# Side-chain changes at the interface of a minibinder and a STAS domain protein

The starting design is an 84-residue minibinder that lays its first two helices against a largely helical face of a STAS domain-containing protein from Shewanella.

Target sequence: MTDQTIKLDSELTIRNIQPIFARLSELLTHDKLLHIDVSQLSRVDTAGAQLLYLFSQTCNARSLKVEWQGGQPELRSNLKSLGIVIPELQSDTQEKML

Starting design: SLEEEIRERRIAQIRFILRMAAEMAGEIKEIVLGLVKIYSKQFGEDPEKVKKMMIEVLKELIKEEKDPELKERLKIALEILEEN

Computed backbone of the complex, before any changes:
Amino acid sequence: MTDQTIKLDSELTIRNIQPIFARLSELLTHDKLLHIDVSQLSRVDTAGAQLLYLFSQTCNARSLKVEWQGGQPELRSNLKSLGIVIPELQSDTQEKML
Amino acid sequence: SLEEEIRERRIAQIRFILRMAAEMAGEIKEIVLGLVKIYSKQFGEDPEKVKKMMIEVLKELIKEEKDPELKERLKIALEILEEN
């Protein structure tokens, strides 16, 4: 039912990364549109940020179509502080604010 | 020392992502080359120094890995970094 979709909870860290890694790896075995919902995600550590980067780059390298939903300011700030750029998670909602 | 602790943290970060990249991706050329850029920016280090660090980590991972398929993916990553 949701084998092309994953919705992340509020946290992605070393404590919970393994099942999330397994689900993301499973999605990569399908040649379909992928939906990644990070709208609830607000806390990432270095491991979590690196997992998101790895997934984004793998999709790009395989030319998979991915739709990312959400991206709280806290998440984007955290990724930036870690030096990780995921283009789909940059401020795509209010680019013209200010 | 702080210098040794910083180096150990960087090695741990690199080790973690390279192992995950081998497990997740079948073709990892773009990923490892992108990681050089990311870590060069994150660590404030020259890309060549980052590559040498990543190469050292890959060699250790290859020695430790028992899954032949993962070991081969790690070897491909090593070859890419040594060639580029």

From the first helix, binder Phe16, Ile17, Met20 and Met24 cover a hydrophobic patch that includes target Ile14, Phe21 and Leu54. The second adds packing around target Tyr53 and a hydrogen bond to target Gln50. All structures and effects on binding described here are computed rather than measured.

## Trial 1

Binder isoleucine 31, which rests against target Leu54 and Thr58, changes to threonine. Compared with the starting design, the variant shows a predicted loss of affinity. No reliable pose emerges, but threonine is probably too small and polar to cover the leucine.

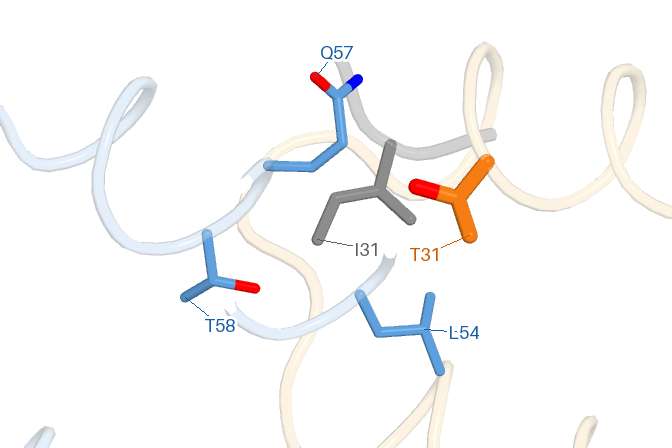
Isoleucine 31 (gray) to threonine (orange), with target Leu54, Gln57 and Thr58 (blue). In every panel, a dashed line is a polar contact in that particular model; only those that persist from model to model count as bonds in the text.

## Trial 2

Two binder changes come together: glutamine 13 to glutamate and glycine 26 to aspartate. The glutamine touches target Thr46 and makes a backbone hydrogen bond with Gln50, while the loop glycine grazes target Arg62. The predicted verdict is favorable, and the variant becomes the incumbent, the design on which further changes are made.

The pose shifts, leaving binder Glu13 barely in contact while binder Asp26 forms a salt bridge with target Arg62. This charge pairing plausibly helps, although neither change is tested alone.

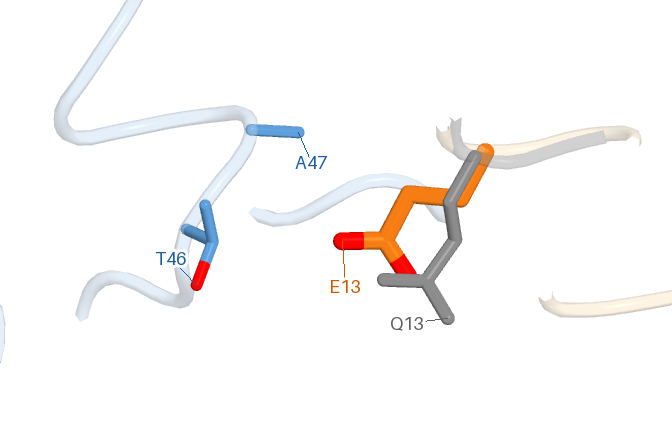
Glutamine 13 to glutamate near target Thr46 and Ala47, with the old binder superposed on the new pose.

## Trial 3

The binder changes are leucine 35 to serine and lysine 41 to glycine. The leucine lies against target Gln50, and the lysine brushes target Ser81. The variant is predicted to associate less readily than the incumbent. The serine hydrogen-bonds to target Gln50, while the glycine makes no lasting contact. Reduced packing or a more flexible helix could be responsible.

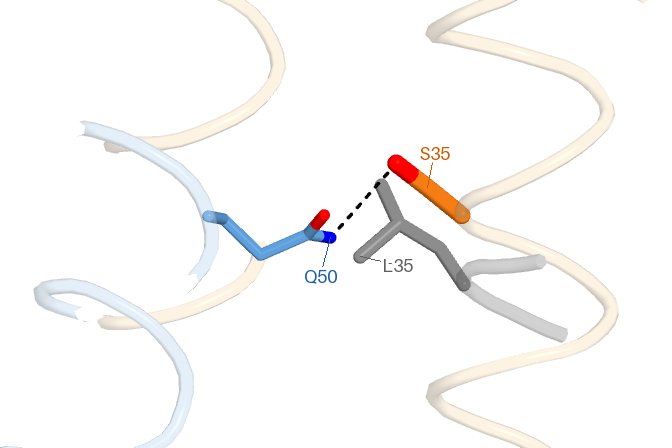
Leucine 35 to serine, beside target Gln50.

## Trial 4

Binder isoleucine 31, against target Tyr53 and Leu54, changes to lysine, and binder leucine 35, against target Gln50, to methionine. As modelled, the pair severely impairs binding. The lysine trades the hydrophobic contacts for a hydrogen bond to target Gln50, which the methionine only skims. As in trial 1, position 31 seems to need a nonpolar side chain.

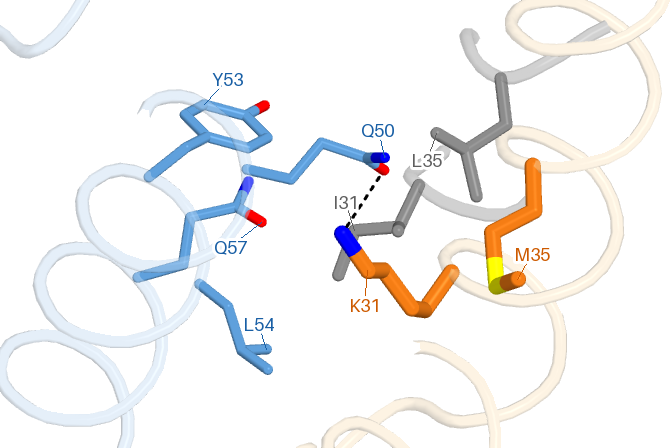
Isoleucine 31 to lysine and leucine 35 to methionine, with target Gln50, Tyr53 and Leu54.

## Trial 5

Binder methionine 24 changes to leucine, and leucine 35 to isoleucine. The methionine nestles among target Phe21, Leu24, Leu28, Leu51, Leu54 and Phe55; binder Leu35 meets target Gln50. With these changes, the binder is predicted to hold far less tightly. Its new Leu24 loses target Leu24, Leu51 and Phe55, and its Ile35 scarcely reaches target Gln50. A branched side chain may fit the pocket less well than flexible methionine.

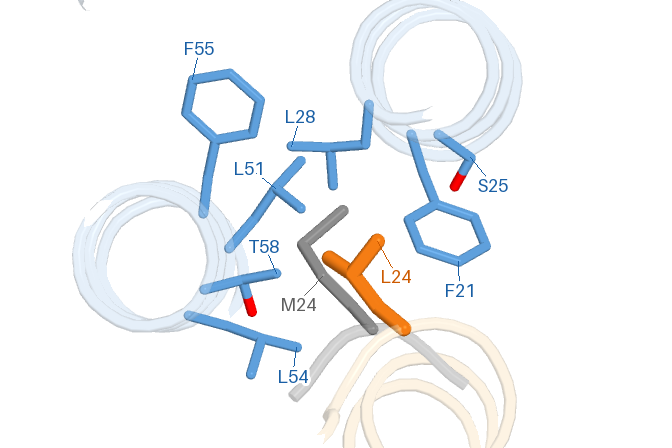
Methionine 24 to leucine, among target Phe21, Leu28, Leu54 and Phe55.

## Trial 6

Alanine 25 in the binder's loop, lightly touching target Leu54 and Thr58, changes to leucine. Relative to the incumbent, computed affinity falls sharply. The variant cannot be placed with confidence, possibly because there is too little room for leucine.

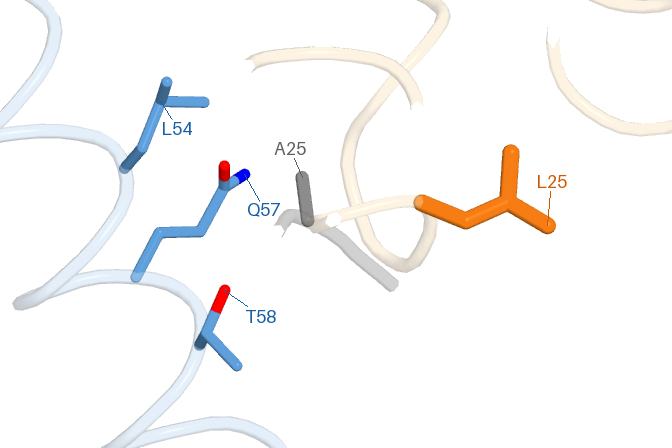
Alanine 25 to leucine, superposed on the earlier pose, with target Leu54, Gln57 and Thr58.

## Trial 7

Binder methionine 20, in contact with target Phe21, Gln50, Leu51 and Leu54, changes to glutamate. The computed verdict is strongly unfavorable. No dependable pose is found, and the likely reason is the cost of burying a charge against a mostly hydrophobic surface.

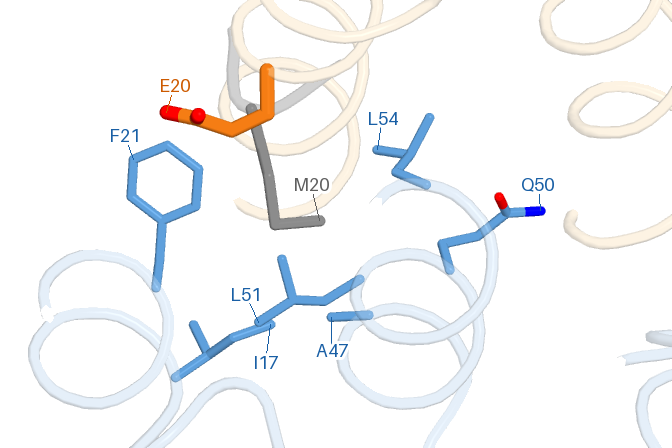
Methionine 20 to glutamate, with target Phe21, Leu51 and Leu54.

## Trial 8

Binder tyrosine 39 changes to serine, and glutamine 42 to histidine. The tyrosine leans on target Thr46, to which the glutamine hydrogen-bonds. The variant is expected to associate about as readily as the incumbent, which is retained. The histidine keeps that bond and packs against target Thr46 and Leu82, and the serine hydrogen-bonds to target Gln50. These gains may offset contacts lost by binder Met20.

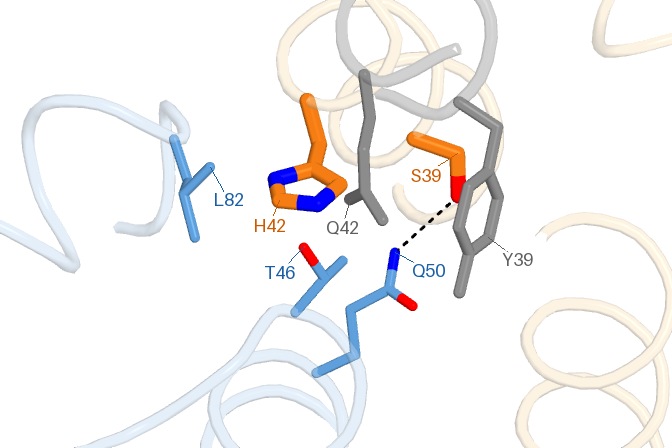
Tyrosine 39 to serine and glutamine 42 to histidine, with target Thr46, Gln50 and Leu82.

## Trial 9

In the binder's loop, alanine 25 changes to valine and glutamate 27 to serine. The alanine grazes target Leu54 and Thr58, and the glutamate target Gln57. The modelled effect is impaired binding. The valine packs against target Leu54, but the serine makes no steady contact and binder Asp26 loses its packing on target Arg62. Extra bulk at position 25 may displace the loop.

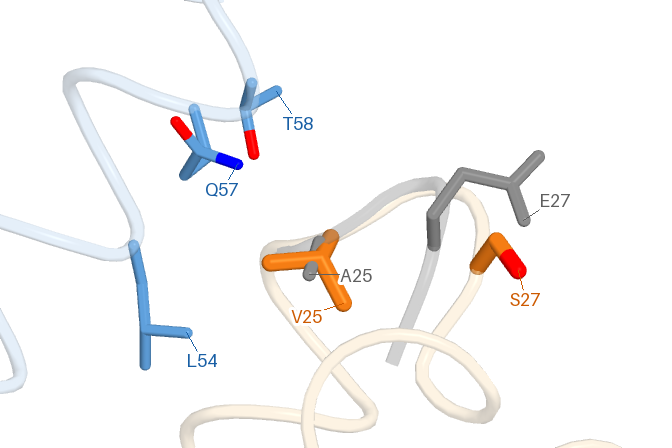
Alanine 25 to valine and glutamate 27 to serine, with target Leu54, Gln57 and Thr58.

## Trial 10

Binder isoleucine 17, against target Thr46, Ala47 and Gln50, changes to histidine, and binder glutamine 42, hydrogen-bonded to target Thr46, to asparagine. With both, predicted binding is much weaker. No trustworthy pose remains to explain this, though the ring may fit poorly or the shorter amide fall out of reach.

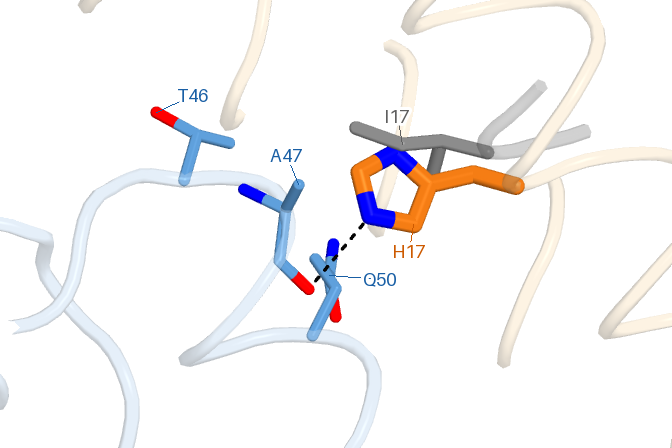
Isoleucine 17 to histidine, with target Thr46, Ala47 and Gln50.

## Trial 11

Binder phenylalanine 16, spread across target Ile14, Ile17, Gln18 and Phe21, changes to valine. Against the incumbent, the variant shows a predicted gain in affinity and replaces it. The valine keeps only target Ile14, while binder Met20 gains target Ile17 and leaves Gln50. Removing the ring may let that methionine settle onto the hydrophobic patch.

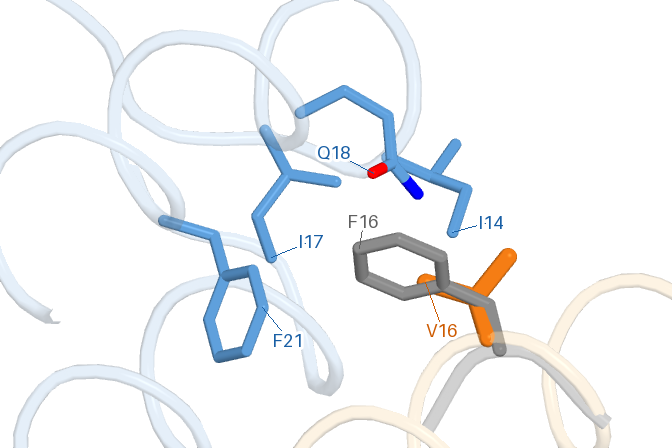
Phenylalanine 16 to valine, with target Ile14, Ile17, Gln18 and Phe21.

## Trial 12

Binder glutamate 13, loosely touching target Ile14, Thr46 and Ala47, changes to leucine, and binder valine 16, against target Ile14, to glutamate. For this pair, the prediction is unfavorable. The leucine meets target Ala47, and the new glutamate hydrogen-bonds to target Gln18. That bond may not repay the lost packing on target Ile14.

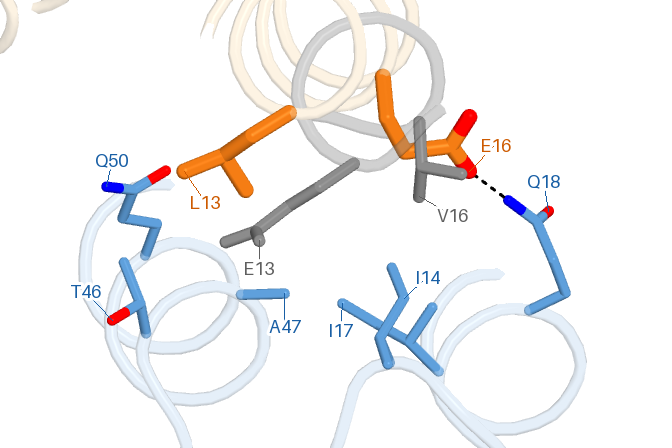
Glutamate 13 to leucine and valine 16 to glutamate, with target Ile14, Gln18 and Ala47.

## Trial 13

Binder isoleucine 17 changes to phenylalanine, and isoleucine 38 to leucine. The first sits against target Ala47 and Gln50; the second skims target Thr46, Gln50, Leu82 and Ile84. The variant is predicted to associate far less readily. Both new residues contact target Gln50, but the ring exchanges target Ala47 for Leu54, and binder Met24 loses target Leu51. The ring may crowd the central contacts.

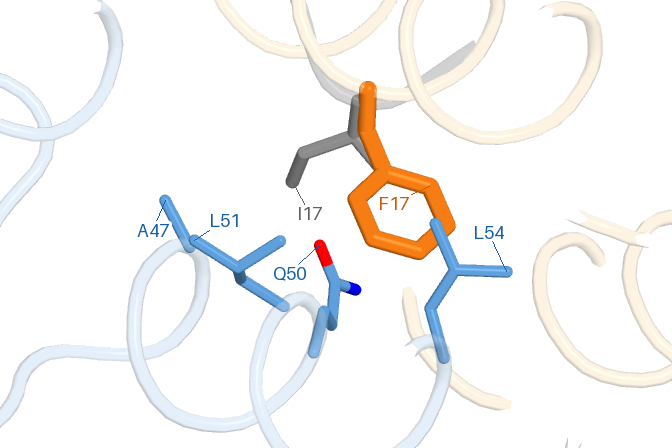
Isoleucine 17 to phenylalanine, with target Ala47, Gln50 and Leu54.

## Trial 14

Binder aspartate 26, salt-bridged to target Arg62, changes to threonine, and binder tyrosine 39, against target Thr46, to methionine. In the model, the combination weakens binding. The threonine touches target Ala61 and hydrogen-bonds to Arg62, while the methionine moves onto target Gln50. A neutral hydrogen bond is probably a poor substitute for the charge pair.

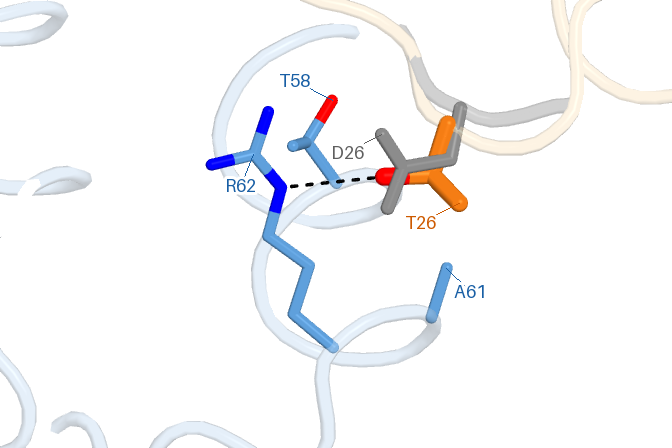
Aspartate 26 to threonine, with target Thr58, Ala61 and Arg62.

## Trial 15

Binder methionine 24, in the pocket around target Phe21 and Leu54, changes to threonine, and binder aspartate 26, paired with target Arg62, to asparagine. With these changes, the binder is expected to hold far less tightly. Its placement is uncertain; presumably the pocket is underfilled and the salt bridge lost, but their shares cannot be separated.

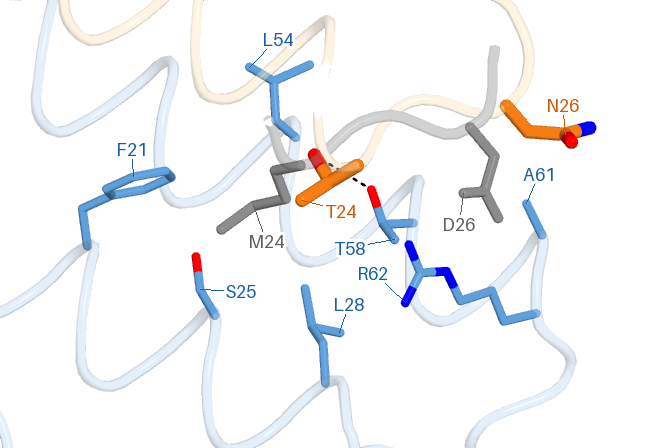
Methionine 24 to threonine and aspartate 26 to asparagine, with target Phe21, Leu54 and Arg62.

## Trial 16

Binder aspartate 26, the partner of target Arg62, changes to lysine. Compared with the incumbent, the variant shows a large predicted loss of affinity. No convincing pose results. Repulsion between lysine and arginine is the likely cause, which supports a role for negative charge here.

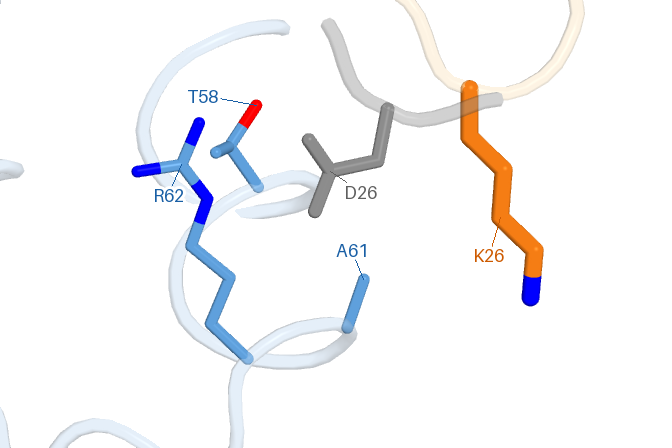
Aspartate 26 to lysine, with target Thr58, Ala61 and Arg62.

## Trial 17

Binder isoleucine 17, against target Ala47 and Gln50, changes to methionine, and binder glutamate 79, on the fourth helix without steady target contact, to lysine. The computed verdict is favorable, and both changes are carried forward. The methionine keeps the same partners and the lysine stays off the interface, so these contacts do not explain the gain. Elsewhere, binder Met24 adds target Ser25 and binder Asp26 adds target Ala61, suggesting a subtle resettling.

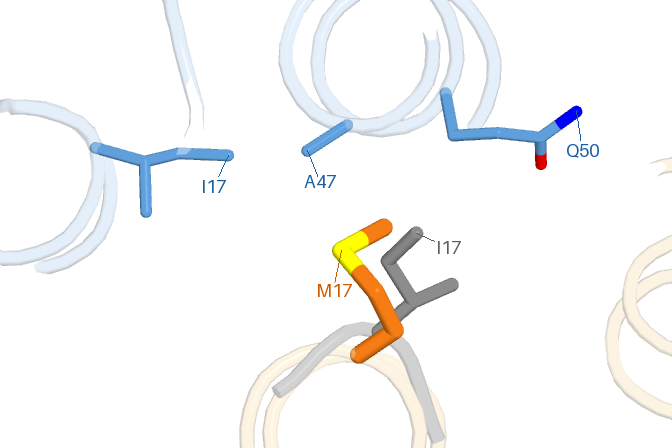
Isoleucine 17 to methionine, with the target's own Ile17, Ala47 and Gln50.

## Trial 18

Binder alanine 12, which has no stable target contact, changes to tyrosine, and binder valine 16, against target Ile14, to serine. As modelled, the pair enhances binding, and the variant becomes the incumbent. The tyrosine now covers target Ile14, while the serine only brushes target Ile14 and Gln18. The ring may take over the valine's role from one helical turn away, though neither change is isolated.

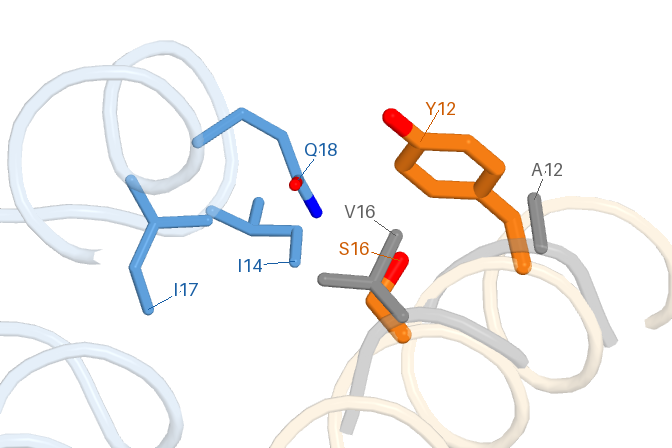
Alanine 12 to tyrosine and valine 16 to serine, with target Ile14, Ile17 and Gln18.

## What the target wants from a binder

The best design is that of trial 18, which carries Tyr12, Glu13, Ser16, Met17, Asp26 and Lys79. Its interface is confidently modelled, and its predicted binding is far better than that of the starting design.

Final design: SLEEEIRERRIYEIRSMLRMAAEMADEIKEIVLGLVKIYSKQFGEDPEKVKKMMIEVLKELIKEEKDPELKERLKIALKILEEN

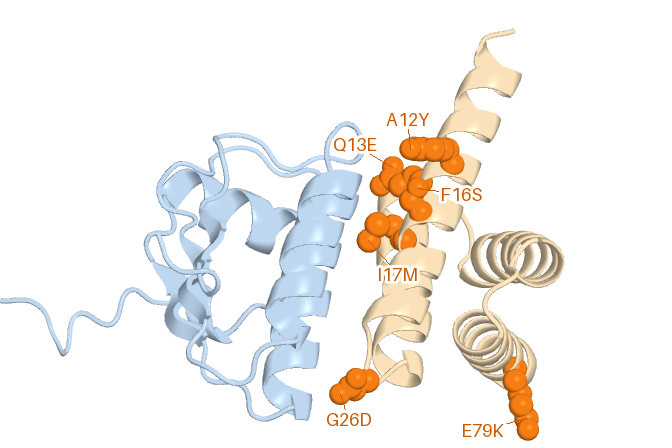
The final complex, with the target pale blue, the binder pale orange and the changed side chains as orange spheres.

The predictions favor a hydrophobic center, with binder Met20 and Met24 against target Phe21 and its neighbors, and binder Ile31 over target Tyr53 and Leu54. In the binder's loop they favor a small alanine at 25 and an aspartate at 26 facing target Arg62. Target Ile14 appears best covered by binder Tyr12 alongside a small residue at 16. Evidence from paired changes also supports a flexible methionine at binder position 17 and leucine at 35, while positions 39 and 42 show some tolerance.

The binder changes they disfavor are polar or charged residues at 20, 24 and 31, branching at 24, rings at 17, added bulk at 25, and loss or reversal of the negative charge at 26.